# Editing a nanobody against a bacterial DUF1499 domain-containing protein

The starting design was a 126-residue nanobody (VHH) modelled against a bacterial DUF1499 domain-containing protein. All structures and all gains or losses in binding were computed, and none was checked by experiment. Residues are numbered sequentially along each chain, not by an antibody scheme.

Target: MNARTFTQLKRTFYGTFSVALALSLVACSGSRPAYLGSPQTALQLCPSSPNCVSSLDNEEESHKITPLPFQTAGTNSAKLSAAIERNPSAEIVVNTESYIYAEYTSDIMGYVDDVEFLIIPSQQRIDVRSASRLGHSDFGVNRQRIEQLRKQLSEN

Starting nanobody: QVQLVESGGGLVQAGDSLRLSCAASGRTDDINRVAWFRQAPGKEREFVAAISNFVGTQYYADSVRGRFTISKDNAKNTVNLRMNSLKSEDTAIYYCAARDPYRPGNLLQPSGYNYWGQGTQVTVSS

Modelled complex:
Amino acid sequence: MNARTFTQLKRTFYGTFSVALALSLVACSGSRPAYLGSPQTALQLCPSSPNCVSSLDNEEESHKITPLPFQTAGTNSAKLSAAIERNPSAEIVVNTESYIYAEYTSDIMGYVDDVEFLIIPSQQRIDVRSASRLGHSDFGVNRQRIEQLRKQLSEN
Amino acid sequence: QVQLVESGGGLVQAGDSLRLSCAASGRTDDINRVAWFRQAPGKEREFVAAISNFVGTQYYADSVRGRFTISKDNAKNTVNLRMNSLKSEDTAIYYCAARDPYRPGNLLQPSGYNYWGQGTQVTVSS
């Protein structure tokens, strides 16, 4: 292997590695999952990572959280939307009478939590799923977020 | 594909009022939030106020709360900032900003916005 061939391999390797690493970091750091961004009729169970909470009945205890309190019929989407937007890091992406999806972005460099709410009048409950896109631990942020919303909804 | 044009800046005395306007054109149906930022000489661009599209929630920096009012005119596709009780420290270039709902970001930070106007100068003399 001569000096020209070795230098060319290094440049190509570094260039290829840098581009692949940058694309990987972007994909891991914040791309919206493809199924989010349109209304859903059911929530998915949490993955095994500890950065997800859900009110679905068959969740493992480490992921489980109580459903949000159902409001007066016909007012749930509006009241929940108002509570969500009290947090300036939240942006509502989907907003229907039965389903809300919001993104919460952390202050430091765009970590995103995806939060879904399913309003179920027949069961008098609001199911919720709050999950981080990236990382392993959320330091309790997803659970804390839902408990704050519970408090806000209980204030009338 | 969104264009933002600010207007209403000028030179005023301390205690005066001004009304800034931000006209949006292009594909404005994708805009979830509009904000005002400002940049004083030698300082970083800082958040002033924002208004959401769905609920109309108003957000204010502590330095302007109670003095400034953000409002939206949906018929004209404009967002207005009424600035009362102006102080010399309000002197800055004021920028209108908007965000694409497909790009997440903290709505109190410039990095949370991907469309920007050219800015309008507000100068408050004592």

All three of the nanobody's binding loops met the target. In CDR1, Asn32 hydrogen-bonded to target Glu91, and Arg33 to the backbone of target Ala90. In CDR2, Ser52 and Thr57 hydrogen-bonded to Glu85 on a target helix, and Tyr59 to that residue's backbone, while Phe54 and Val55 lay against the helix and an adjacent strand. In CDR3, Arg99 formed a salt bridge with target Glu91, and Leu108 rested on target Pro88.

Each step edited the baseline, the best design up to that point, and was compared with it.

## Step 1: N32Q+L107F

N32Q+L107F was predicted to be harmful. In the baseline, binder Asn32 hydrogen-bonded to target Glu91, while Leu107 only grazed target Pro88, Ala90 and Glu91. The variant could not be placed reliably. A longer amide may have missed its partner, or the phenyl ring may have been too bulky, but the effects were not separated. Neither edit was kept.

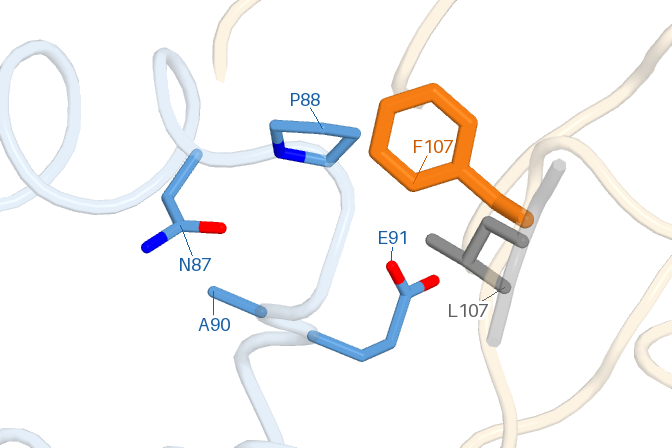
L107F near target Asn87, Pro88, Ala90 and Glu91, with the old side chain gray, the new one orange and the target's residues blue. In every panel, a dashed line is a polar contact in that particular model; the text counts only contacts that most of the models share.

## Step 2: Q109R

Q109R was predicted to be harmless, leaving the design about level with the baseline. Binder Gln109 in CDR3 had no consistent target contact, so there was probably little to lose. The variant's pose was too uncertain to show what arginine did, and the baseline stood.

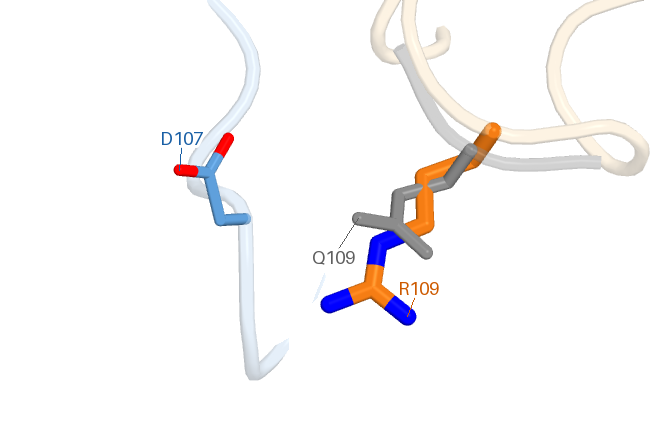
Q109R near target Asp107.

## Step 3: L107A

With L107A, the modelled interface improved. Like the leucine before it, binder Ala107 lightly touched target Pro88 and Glu91, though it no longer reached Ala90. Binder Pro104 also lost its packing against target Val112. These contacts do not explain the gain, although a smaller side chain may have let CDR3 settle more easily. L107A entered the baseline.

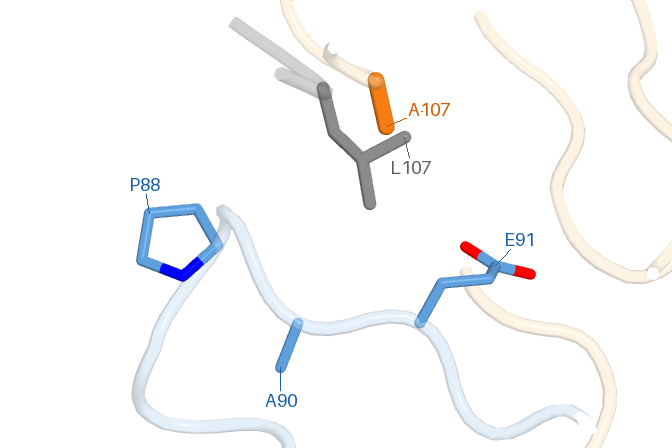
L107A beside target Pro88, Ala90 and Glu91.

## Step 4: R33Q+T57N

R33Q+T57N was predicted to destabilize the complex severely. In the baseline, binder Arg33 hydrogen-bonded to the backbone of target Pro88 and Ala90 and formed a salt bridge with Glu91. Binder Thr57 both hydrogen-bonded to and packed against target Glu85. Glutamine lacks arginine's charge and asparagine lacks threonine's shape, so either could have mattered. No dependable pose emerged, and the pair was dropped.

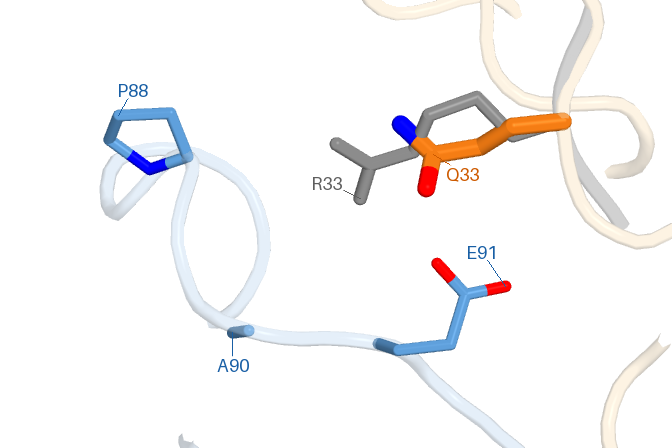
R33Q near target Pro88, Ala90 and Glu91, with the variant laid onto the earlier design's pose.

## Step 5: T57N

T57N alone underperformed in silico by a wide margin. Binder Thr57 had placed a hydroxyl and a compact, branched side chain against target Glu85, whereas the asparagine variant had no trustworthy pose. Asparagine can also donate hydrogen bonds, so geometry probably mattered as well as polarity. This edit could account for the previous loss, leaving the effect of R33Q unknown. Thr57 stayed.

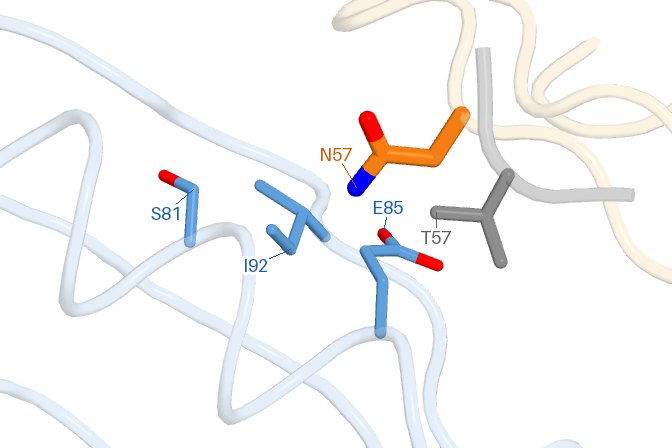
T57N among target Ser81, Glu85 and Ile92.

## Step 6: Y59W

The modelled interface deteriorated sharply with Y59W. Binder Tyr59 had rested its ring on target Pro88 and hydrogen-bonded to the backbone of Glu85. The variant's placement was uncertain, but the larger indole may not have fitted beside the proline. The edit was discarded.

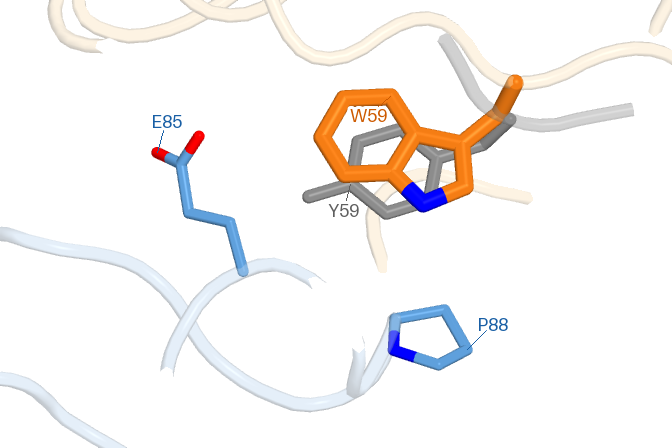
Y59W next to target Glu85 and Pro88.

## Step 7: R99K

R99K was predicted to stabilize the complex substantially. Binder Lys99 preserved the salt bridge with target Glu91 and also packed against it, which arginine had not done in the baseline. Elsewhere, binder Phe54 gained contact with target Val93, and Pro104 with target Thr105 and Val112, while Arg33 lost its bond to the Pro88 backbone. The slimmer cation plausibly allowed a closer fit without giving up the charge pair. It was carried forward.

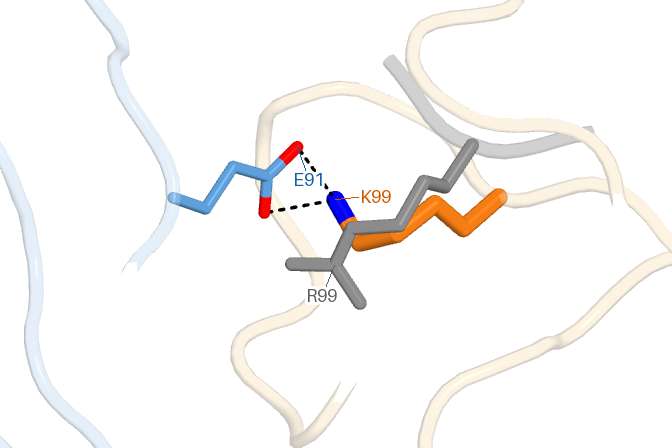
R99K facing target Glu91.

## Step 8: Y59M+N106H

Y59M+N106H outperformed the baseline in silico. Binder Met59 still covered target Pro88 but lacked tyrosine's bond to the Glu85 backbone. At binder position 106, asparagine had touched target Pro88 and Ser89 and hydrogen-bonded to Asp107; histidine lay against all of them without that bond. The ring's broader surface may have compensated for the lost hydrogen bonds, but neither edit was isolated. Both were kept.

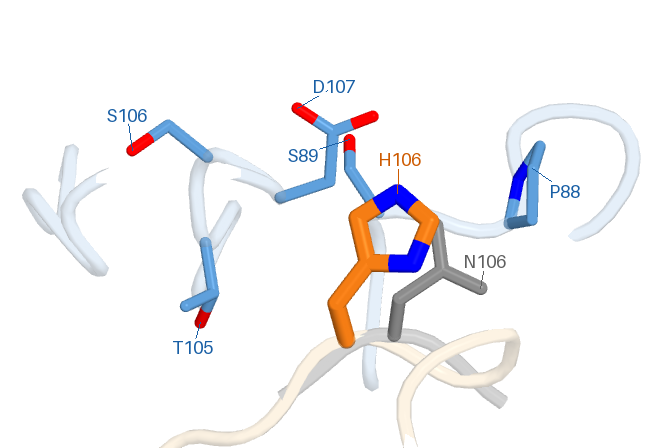
N106H beside target Pro88, Ser89, Thr105, Ser106 and Asp107.

## Step 9: R33K+M59L

R33K+M59L was predicted to be very harmful. Binder Arg33 by then only brushed target Ala90 and Glu91, and lysine brushed Ala90 alone. Leu59 sat on target Pro88, as methionine had. Binder Asn32 lost a hydrogen bond to the backbone of target Ile92, and Phe54 lost contact with Val93. The small changes at the edited positions do not explain so large a loss, though the others hint at a shifted fit. The baseline was unchanged.

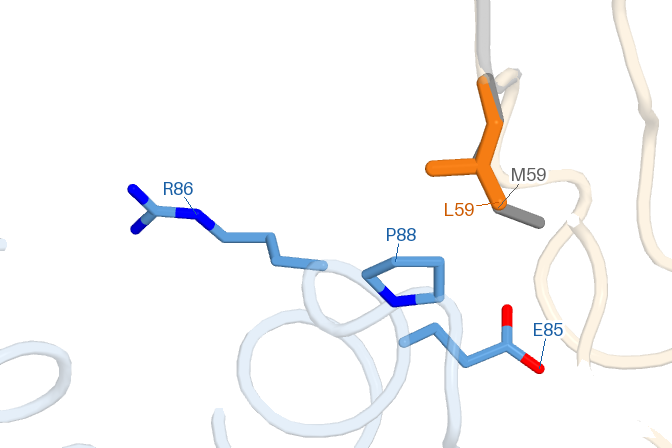
M59L near target Glu85, Arg86 and Pro88, with the old binder laid onto the new pose.

## Step 10: F54L+Q109R

F54L+Q109R was predicted to be helpful. Binder Phe54 had spanned target Ile92, Val93 and Asn95, whereas leucine contacted only Ile92. Binder Gln109 had come to lie against target Asp107, and arginine added a salt bridge to that contact. The charge pair is an attractive explanation, but Q109R alone had made little difference on an earlier baseline, so the credit remains uncertain. Both edits were adopted.

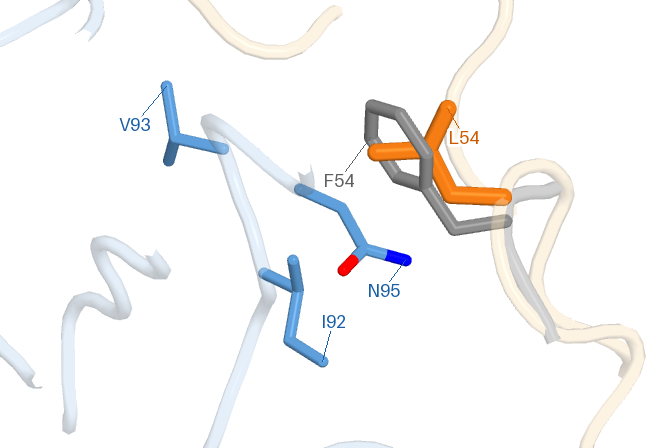
F54L by target Ile92, Val93 and Asn95.

## Step 11: T57W+H106F

T57W+H106F fell far short of the baseline in silico. Tryptophan replaced the small binder hydroxyl that bonded to target Glu85. Phenylalanine put a nonpolar ring where binder His106 had met target Pro88, Ser89 and the charged Asp107. No reliable pose was obtained. The result was consistent with a need for threonine at position 57, although H106F may have contributed. Neither edit was retained.

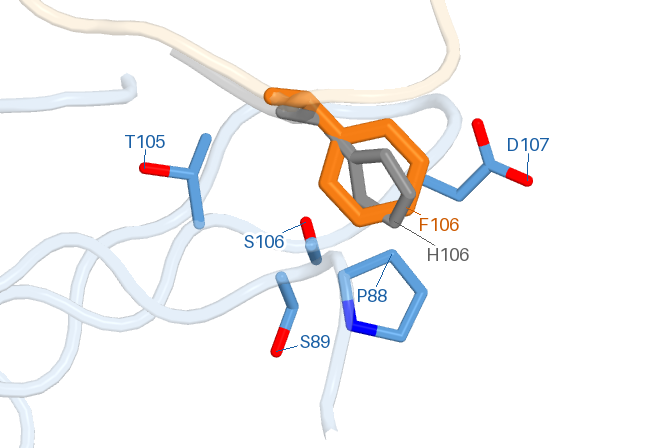
H106F near target Pro88, Ser89, Thr105, Ser106 and Asp107, with the variant laid onto the earlier design's pose.

## Step 12: V55L+M59Y

The modelled interface improved with V55L+M59Y. Binder Leu55 lay against target Ser81 and Glu85, as valine had, perhaps filling the space along the helix better. Restoring Tyr59 recovered the hydrogen bond to the Glu85 backbone and kept Pro88 covered. Binder Pro104 gained contact with target Glu103, while Asn32 lost its bond to the Ile92 backbone and Pro101 its bond to target Arg32. The pair joined the baseline, with the individual contributions unresolved.

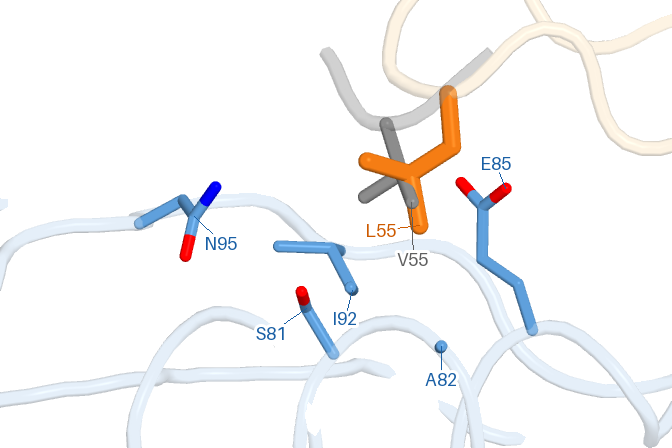
V55L among target Ser81, Ala82, Glu85, Ile92 and Asn95.

## Step 13: A107P+L108S

A107P+L108S was predicted to destabilize the complex greatly. Binder Ala107 had formed a backbone-to-backbone hydrogen bond with target Pro88; proline, which has no amide hydrogen, kept only the packing. Binder Leu108 had also covered Pro88, whereas serine merely skimmed target Asp107. Binder Pro104, His106 and Arg109 lost packing too, and gains at Asn32, Arg33 and Pro101 did not compensate. Either edit could have loosened CDR3's hold around Pro88, and both were dropped.

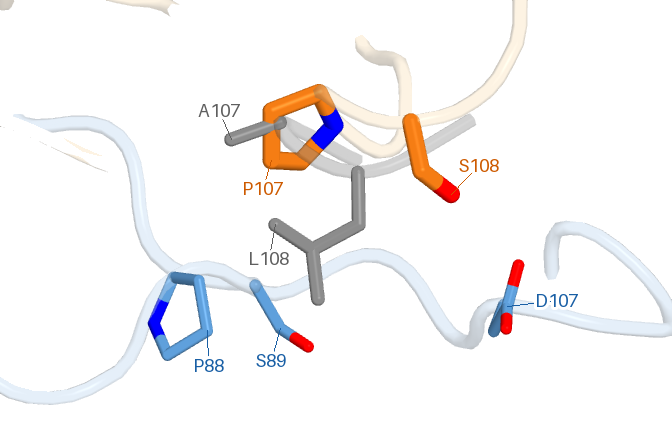
A107P+L108S near target Pro88, Ser89 and Asp107.

## Step 14: S52Y+A107S

With S52Y+A107S, the modelled interface deteriorated markedly. Binder Tyr52 gave up serine's hydrogen bond to target Glu85, instead lying against Glu85, Ala90 and Glu91 and bonding to the Ala90 backbone. Ser107 kept alanine's contacts and added a hydrogen bond to the Pro88 backbone, while binder Pro104 lost contact with target Glu103. The added contacts may not have repaid crowding Glu85 and removing its hydroxyl partner, though neither edit was tested alone. The baseline stood.

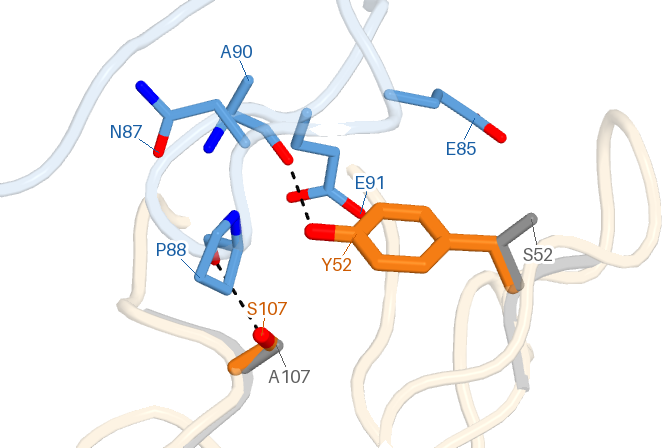
S52Y+A107S beside target Glu85, Asn87, Pro88, Ala90 and Glu91.

## Step 15: T57V+G105M

T57V+G105M was predicted to be strongly harmful. Valine resembles threonine in shape but has no hydroxyl, and binder Val57 lost the hydrogen bond to target Glu85 and nearly all contact with it. Binder Met105 kept glycine's backbone bond to target Thr105. Binder Arg33 gained bonds to the target backbone at Pro88 and Ala90, and Leu54 reached Glu85. The missing hydroxyl is a likely cause, though replacing glycine might also have strained CDR3. The pair was not kept.

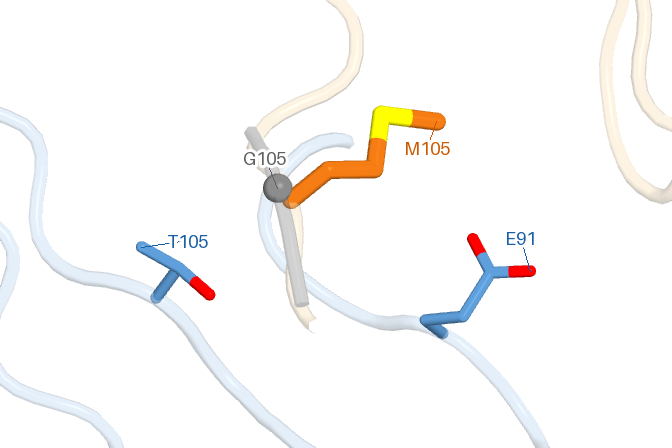
G105M near target Glu91 and Thr105.

## The final design

The best design was that of step 12, carrying F54L+V55L+R99K+N106H+L107A+Q109R, with position 59 back at tyrosine. It far outperformed the starting nanobody in silico, and its interface was modelled with confidence.

Final nanobody: QVQLVESGGGLVQAGDSLRLSCAASGRTDDINRVAWFRQAPGKEREFVAAISNLLGTQYYADSVRGRFTISKDNAKNTVNLRMNSLKSEDTAIYYCAAKDPYRPGHALRPSGYNYWGQGTQVTVSS

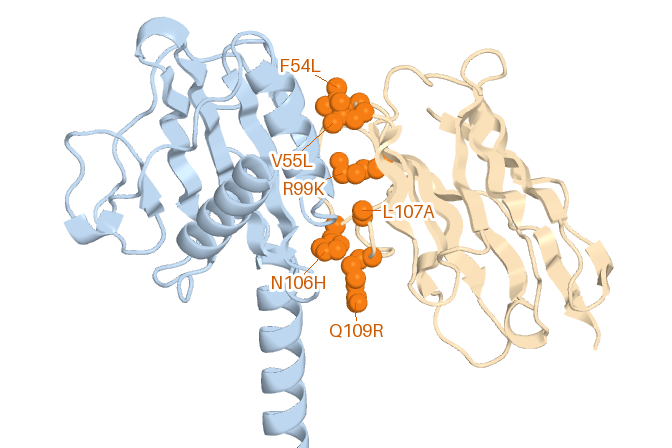
The whole final complex, with the target pale blue, the binder pale orange and the side chains that differ from the start as orange spheres.

## What the target wants from a binder

The predictions favored small hydroxyl side chains at target Glu85, supplied by binder Ser52 and Thr57. Every variant that replaced either fared far worse, although only T57N was tested alone. At target Glu91 they favored a slim positive side chain, with binder Lys99 giving the clearest single gain and Asn32 providing a hydrogen bond.

Around target Pro88, the favored arrangement combined packing from binder Tyr59 and Leu108 with a small Ala107 whose backbone was free to hydrogen-bond. Methionine was also tolerated at 59. Binder His106 and Arg109 met target Asp107, and leucines at 54 and 55 covered the strand and helix, though these were all gained in paired edits. Binder Pro104 and Gly105 held the neighbouring target strands.

The predictions argued against tryptophan at binder position 59 and against replacing Thr57. Less directly, they disfavored bulk at 52, phenylalanine or proline at 107, and a small polar residue at 108. Extra contacts alone did not make a design better when established hydrogen bonds to Glu85 or Pro88 were given up.